Client: The target is a type II toxin-antitoxin system RelE/ParE family toxin from Pseudomonadota: MNEIVWHNRARKQMKKIPNQYREAIFNDIDRLATFPQCVSLDLKELKNHRYDYRLRVGRYRIMFDFDDGIKIIEIQEVKKRDERTY

The starting minibinder is: MANLSKEEIAEELRRIFRRSAEENPDNPAYRRLAEVTIEELERFLEAGLRAALERAIEDGDPDAAKHVIFRLMGFSPGEAFRLAYLPDIEED

Predicted complex (target, then binder):
């Protein structure tokens, strides 16, 4: 089982998200406890990025790194979908 | 360099938790936090969460240590996050 650790930047980003969206984000992040064996999450491995993976939760994207050696998932950023993308 | 023993980690965690409870005297979750004993902390460390707790202490990040312990106490992901990282947002 993986432990979830929050980078300070991600903590600050979560503070700015309205409460109604935070709950869905927390629930999906909590399911990363079984990563990489979780099957119902919108996950993508990132290539040529400073972060390992992206999890999508509605209008938000969560960037995280996975340290398999110590079973830690570190939440690095929580960002709203790029508004310039239409 | 920073080879923290299990006992040193437990002592530092207890110190952090008691200080946090003093800063939040009317919050029941923090009152429970102050009641955590050395024996309970050792049980938490034996449950395989040592890496996250140890990392929090090594990084000088007491909020991360509180977050781990609140989750172990049975608080939901959102409640534990709020208690550890957003303690000043008690009102609504």

Consultant: All structures and outcomes here are computed predictions, not measurements.

Client: The first round mutates the binder with S20A+E35S+H67N+A84I. Only H67, on helix 5, reaches the target, grazing its I4 and W6. Is the binder improved?

Consultant: It appears not; predicted binding worsens. N67 hydrogen-bonds to the backbone of target I4, and contacts appear elsewhere, including a salt bridge from binder R82 to target E23. These gains don't explain the loss. The starting design remains the parent, the base for further mutations.

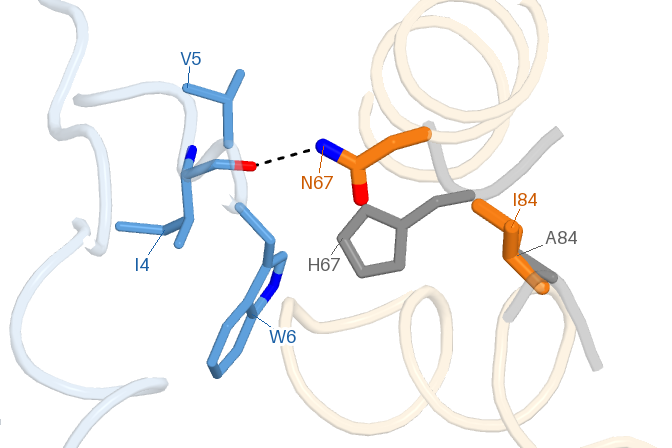
H67N and A84I with target I4, V5 and W6, showing old side chains in gray, new ones in orange and target residues in blue. The close-ups each come from a single predicted structure, whose polar contacts are dashed; the description keeps to bonds found in a majority of the models.

Client: Binder L49, on helix 4, brushes target E3. Describe the change in predicted affinity from L49S.

Consultant: Predicted affinity rises, and this becomes the parent. S49 still only brushes target E3, but binder V68 now rests against that glutamate. A small polar residue may suit this charged neighbor better than leucine.

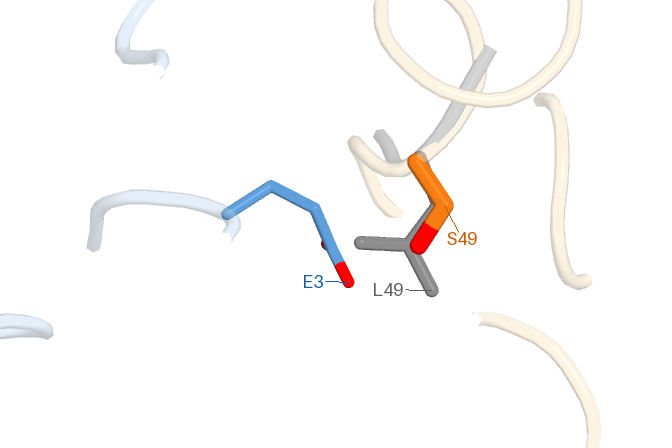
L49S beside target E3.

Client: Binder loop residue D61 forms a salt bridge with target R11, P77 on helix 6 meets target F26 and D30, and loop residue L86 lies against target K15. Gain, loss or no change from D61S+P77V+L86V?

Consultant: A predicted loss, so the parent stays. V77 contacts target I4, W6, I29 and D30, and binder H67 engages target W6, but the shorter S61 and V86 lose their partners. Those losses may outweigh the new packing.

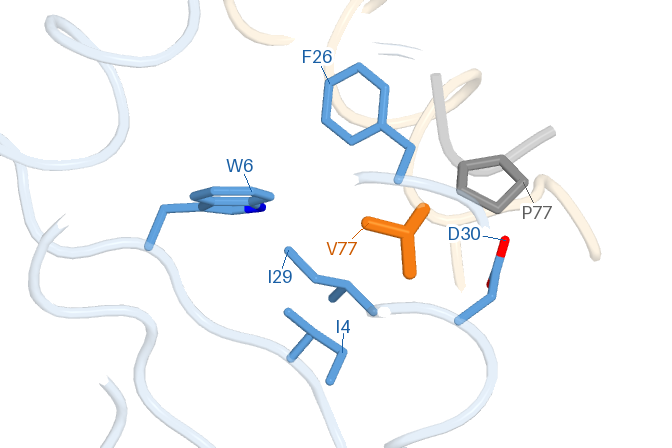
P77V among target I4, W6, F26, I29 and D30.

Client: Binder D63, on helix 5, skims target R11, the partner of D61, while L86 meets target K15. Does D61H+D63T+L86Q weaken the interaction?

Consultant: Yes, it greatly weakens the modelled interaction, leaving no reliable binding arrangement. Removing negative charges beside a target arginine is a plausible cause, though L86Q may contribute.

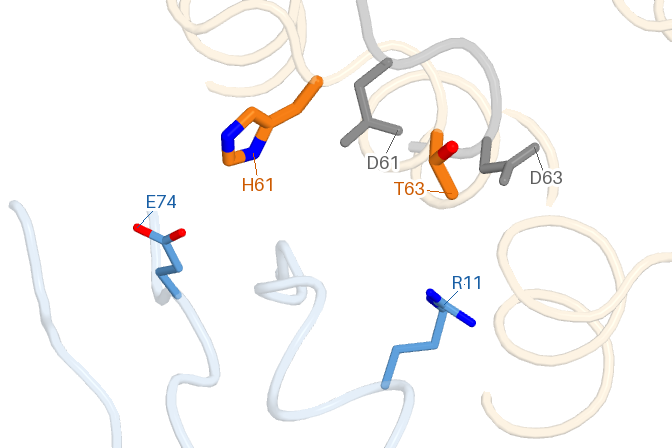
D61H and D63T with target R11 and E74.

Client: Binder A52, on helix 4, sits against target E3; R82, on helix 6, lightly touches target N19, E23 and F26; and L86 meets target K15. What would you expect A52L+R82I+L86S to do to binding strength?

Consultant: Probably weaken it severely. The predicted complex is too uncertain to read contacts from. Leucine may crowd the space alanine fits, and serine may be too short to reach target K15.

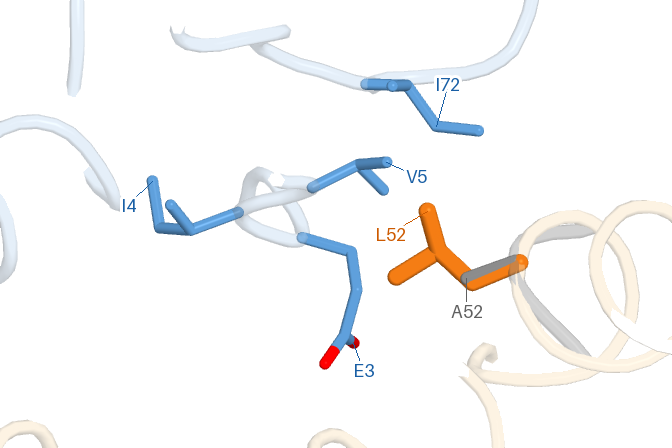
A52L, with the variant laid onto the parent's pose, near target E3, I4, V5 and I72.

Client: Binder R55, on helix 4, makes a salt bridge with target E74. Does R55H outperform the parent at binding?

Consultant: No, it is predicted to underperform. H55 only grazes target V5 and E74. Histidine is shorter and mostly uncharged, so losing the ion pair is the likely cost.

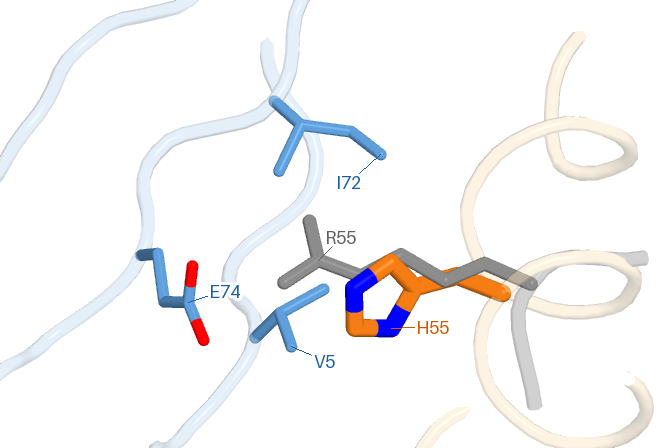
R55H near target V5, I72 and E74.

Client: Binder P77 rests against target F26 and D30. Is the binder improved by P77F?

Consultant: It appears not; predicted binding worsens sharply. F77 keeps those partners and adds target I4, W6 and I29, yet binder F81 loses its packing with target R11, and binder V68 with target E3. The bulky ring may shift the interface, so touching more need not mean fitting better.

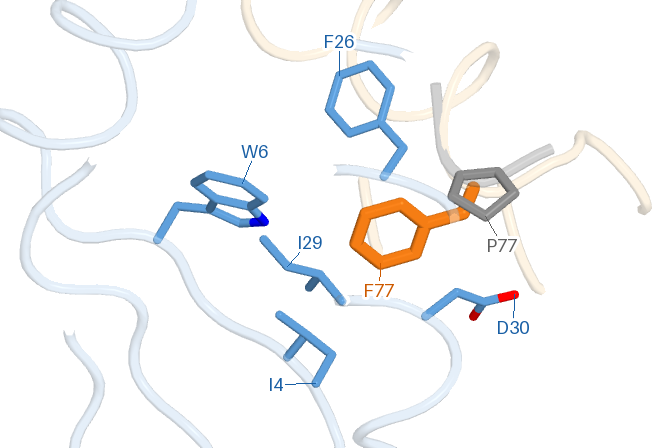
P77F among target I4, W6, F26, I29 and D30.

Client: Binder R71, on helix 5, pairs with target D30, as D61 does with target R11. Binder R82 skims target N19, E23 and F26, and L86 meets target K15. How does predicted affinity change with D61I+R71L+R82L+L86F?

Consultant: Predicted affinity falls steeply, and the binder has no dependable placement. Hydrophobic side chains cannot replace salt bridges, and probably leave the target's charges uncompensated.

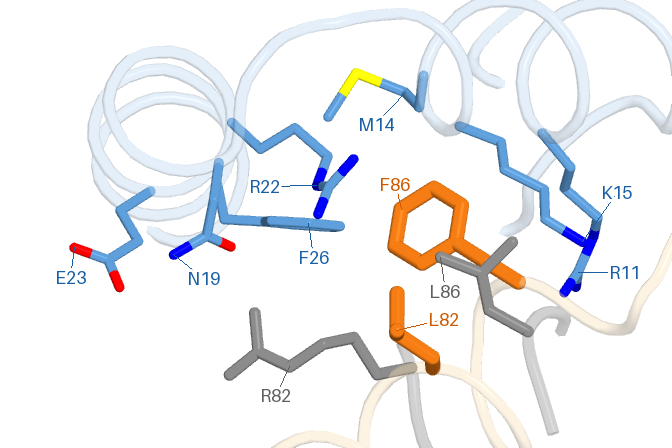
L86F and R82L near target K15, N19, E23 and F26.

Client: Binder F81, on helix 6, nestles among target W6, R11, M14 and F26. Gain, loss or no change from F81N?

Consultant: A large predicted loss, with no trustworthy docking. Small, polar asparagine presumably cannot cover this largely hydrophobic patch. Because the mutation comes alone, it points to F81 as an anchor.

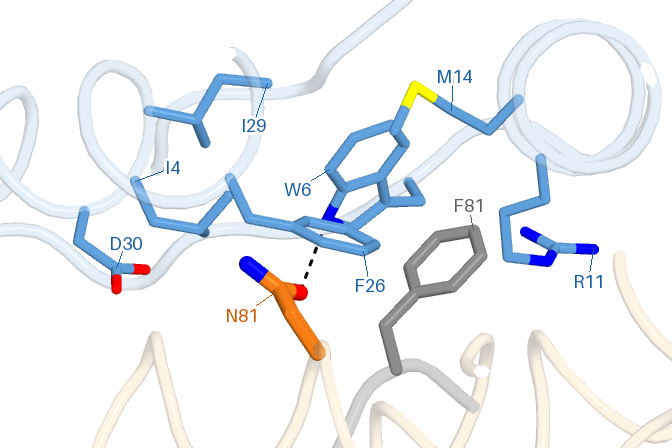
F81N with surrounding target residues, including W6, R11, M14 and F26.

Client: Binder A51, on helix 4, grazes target I70 and I72; R55 pairs with target E74; and V68, on helix 5, leans on target E3. Does A51W+R55M+V68K weaken the interaction?

Consultant: Yes, the computed interaction is much weaker. K68 gains a salt bridge to target E3, but neither W51 nor M55 holds a lasting contact. Losing the pairing with target E74 probably hurts, as with R55H, and tryptophan may be too large here.

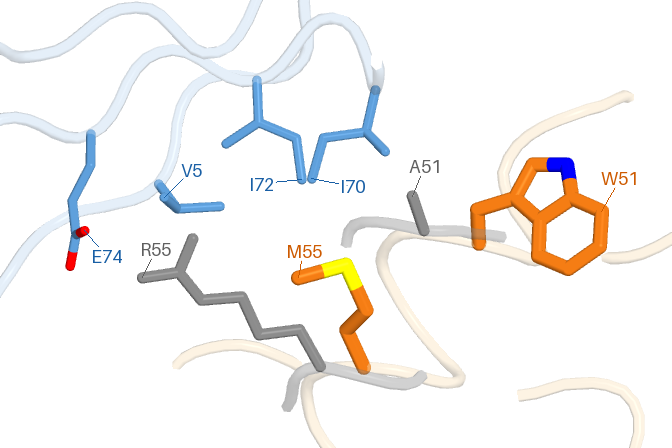
A51W and R55M with target V5, I70, I72 and E74.

Client: Binder H67 lightly touches target I4 and W6. What would you expect H67N alone to do to binding, if anything?

Consultant: Probably weaken it, and the predicted drop is large. N67 grazes the same residues, without the first round's hydrogen bond, so the contacts offer little explanation. Perhaps a ring matters beside target W6.

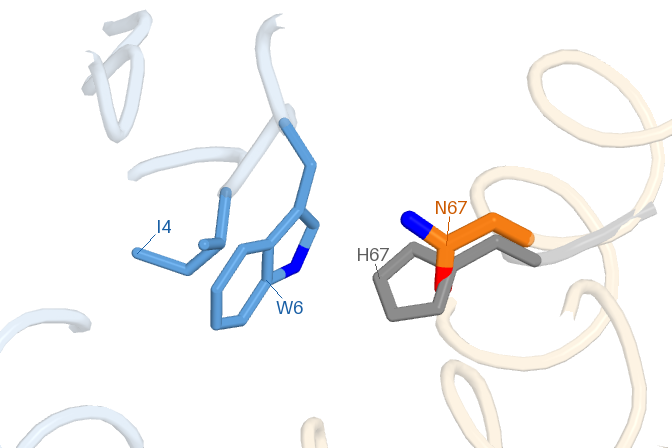
H67N beside target I4 and W6.

Client: Binder Y85, on helix 6, lies against target W6 and R11, while D61 pairs with target R11 and V68 meets target E3. Does D61E+V68N+Y85E outperform the parent?

Consultant: No, it underperforms badly in the prediction, and its position on the target is unresolved. Putting a charge in place of a ring beside target W6 is a likely contributor. The parent still carries only L49S.

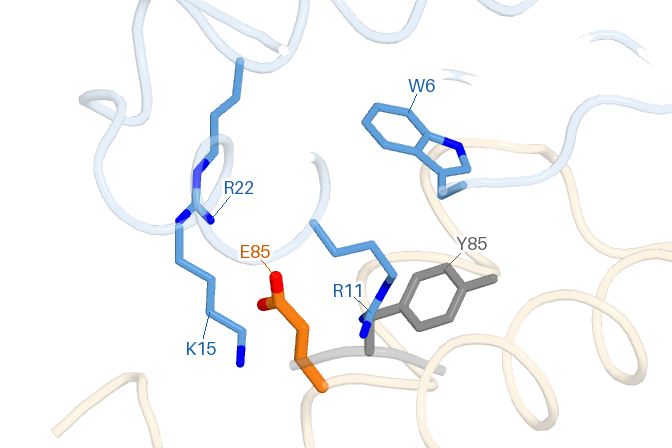
Y85E with target W6, R11, K15 and R22.

Client: Binder E58, on helix 4, has no stable target contact; H67 skims target I4 and W6; and Y85 covers target W6 and R11. Is the binder improved by E58N+H67F+Y85F?

Consultant: It appears so; predicted binding improves, making this the parent. F67 now packs against target W6, F85 keeps tyrosine's partners, and N58 stays out of contact. More hydrophobic rings around the tryptophan may help, though no mutation is tested separately.

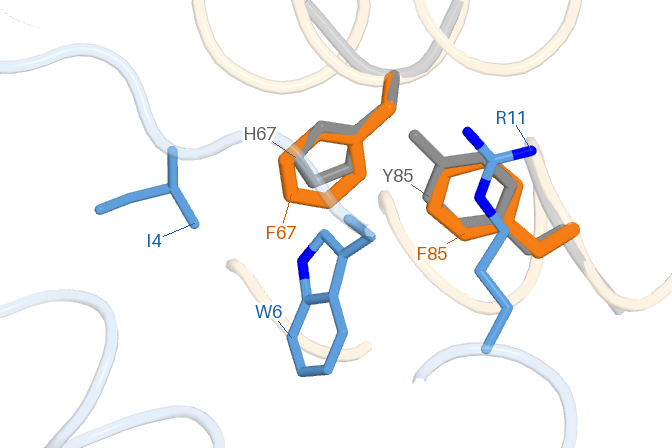
Y85F and H67F around target I4, W6 and R11.

Client: Binder N24, in a loop, and E54, on helix 4, lack steady target contacts, while V68 meets target E3 and L86 meets target K15. Describe the change in predicted affinity from N24H+E54L+V68I+L86M.

Consultant: Predicted affinity rises, and all four mutations join the parent. I68 and M86 keep the same partners, while H24 and L54 have none. Binder A52 gains packing with target I72, and F85 a backbone hydrogen bond with target K15. Slightly larger or longer nonpolar side chains may fit better along the carbon stems of glutamate and lysine, but credit belongs to the group.

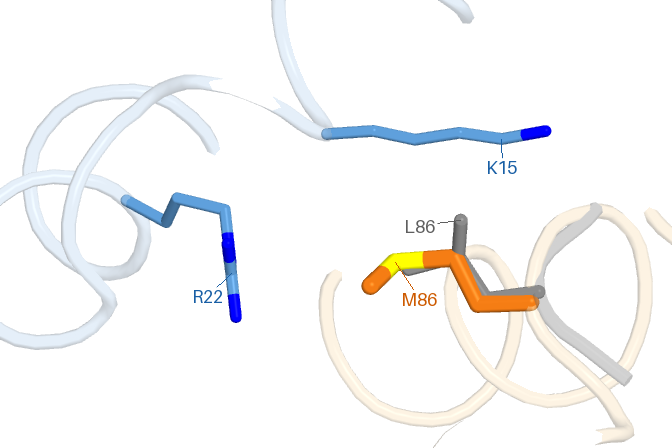
L86M near target K15 and R22.

Client: Binder A29, on helix 2, and loop residue T37 make no regular target contact, while R71 pairs with target D30. Gain, loss or no change from A29G+T37S+R71T?

Consultant: A heavy predicted loss. T71 merely brushes target E3, and binder P77 loses its packing with target F26. The missing salt bridge is the likeliest cause, though glycine could also loosen helix 2.

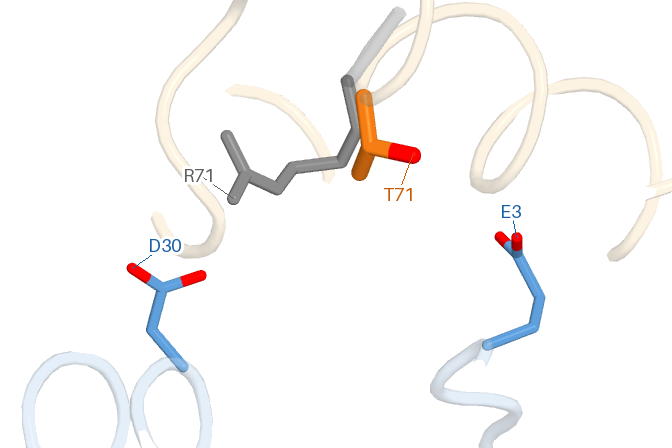
R71T with target E3 and D30.

Client: Binder D63 grazes target R11, and R82 now forms a salt bridge with target E23. Binder F85 covers target W6 and R11 and has that backbone bond to target K15. Does D63H+R82Q+F85H weaken the interaction?

Consultant: Yes, it weakens the predicted interaction. H63 still grazes target R11, and H85 keeps the packing while trading its bond with target K15 for one with R11. Q82 loses contact. The lost ion pair and a more polar ring beside target W6 may both count.

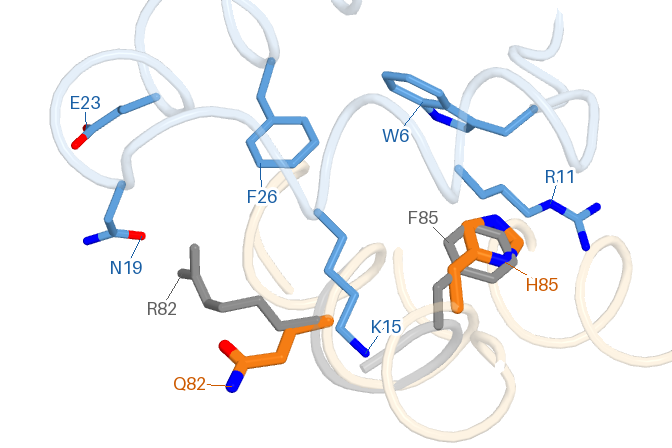
F85H and R82Q near target W6, R11, K15 and E23.

Client: Which design is best overall?

Consultant: The one carrying N24H+L49S+E54L+E58N+H67F+V68I+Y85F+L86M. It is predicted to bind far better than the start, with a confidently modelled interface: MANLSKEEIAEELRRIFRRSAEEHPDNPAYRRLAEVTIEELERFLEAGSRAALLRAINDGDPDAAKFIIFRLMGFSPGEAFRLAFMPDIEED

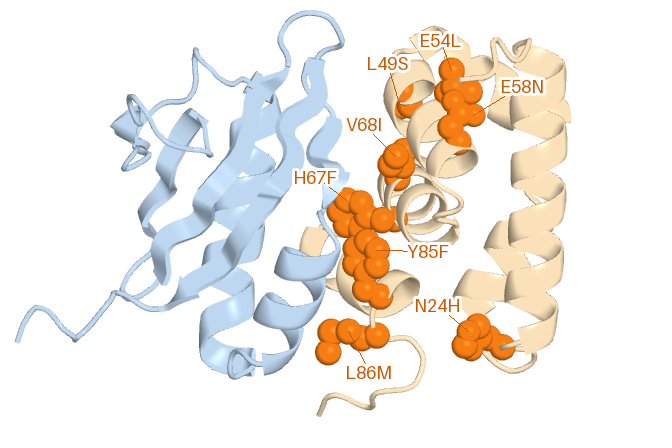
The whole final complex, with the target in pale blue, the binder in pale orange and side chains that differ from the start as orange spheres.

Client: What does this target want from a binder?

Consultant: The predictions favor an aromatic center surrounded by complementary charges. Binder F81 covers target W6, R11, M14 and F26, with binder F67 and F85 also against W6. Around them, binder R55, D61, R71 and R82 pair with target E74, R11, D30 and E23, respectively. Of those salt bridges, only R55's is probed by a lone mutation.

They also favor compact binder residues at 49, 51, 52 and 77: a serine that ends up hydrogen-bonded to target E3, alanines against target I70 and I72, and proline against target F26 and D30. Medium-sized nonpolar residues at binder 68 and 86 appear to suit target E3 and K15.

The changes to avoid, by these predictions, are replacing the central rings with non-aromatic polar residues, removing the paired charges, and adding bulk at 77 and possibly at 51 and 52, even where that brings extra contacts.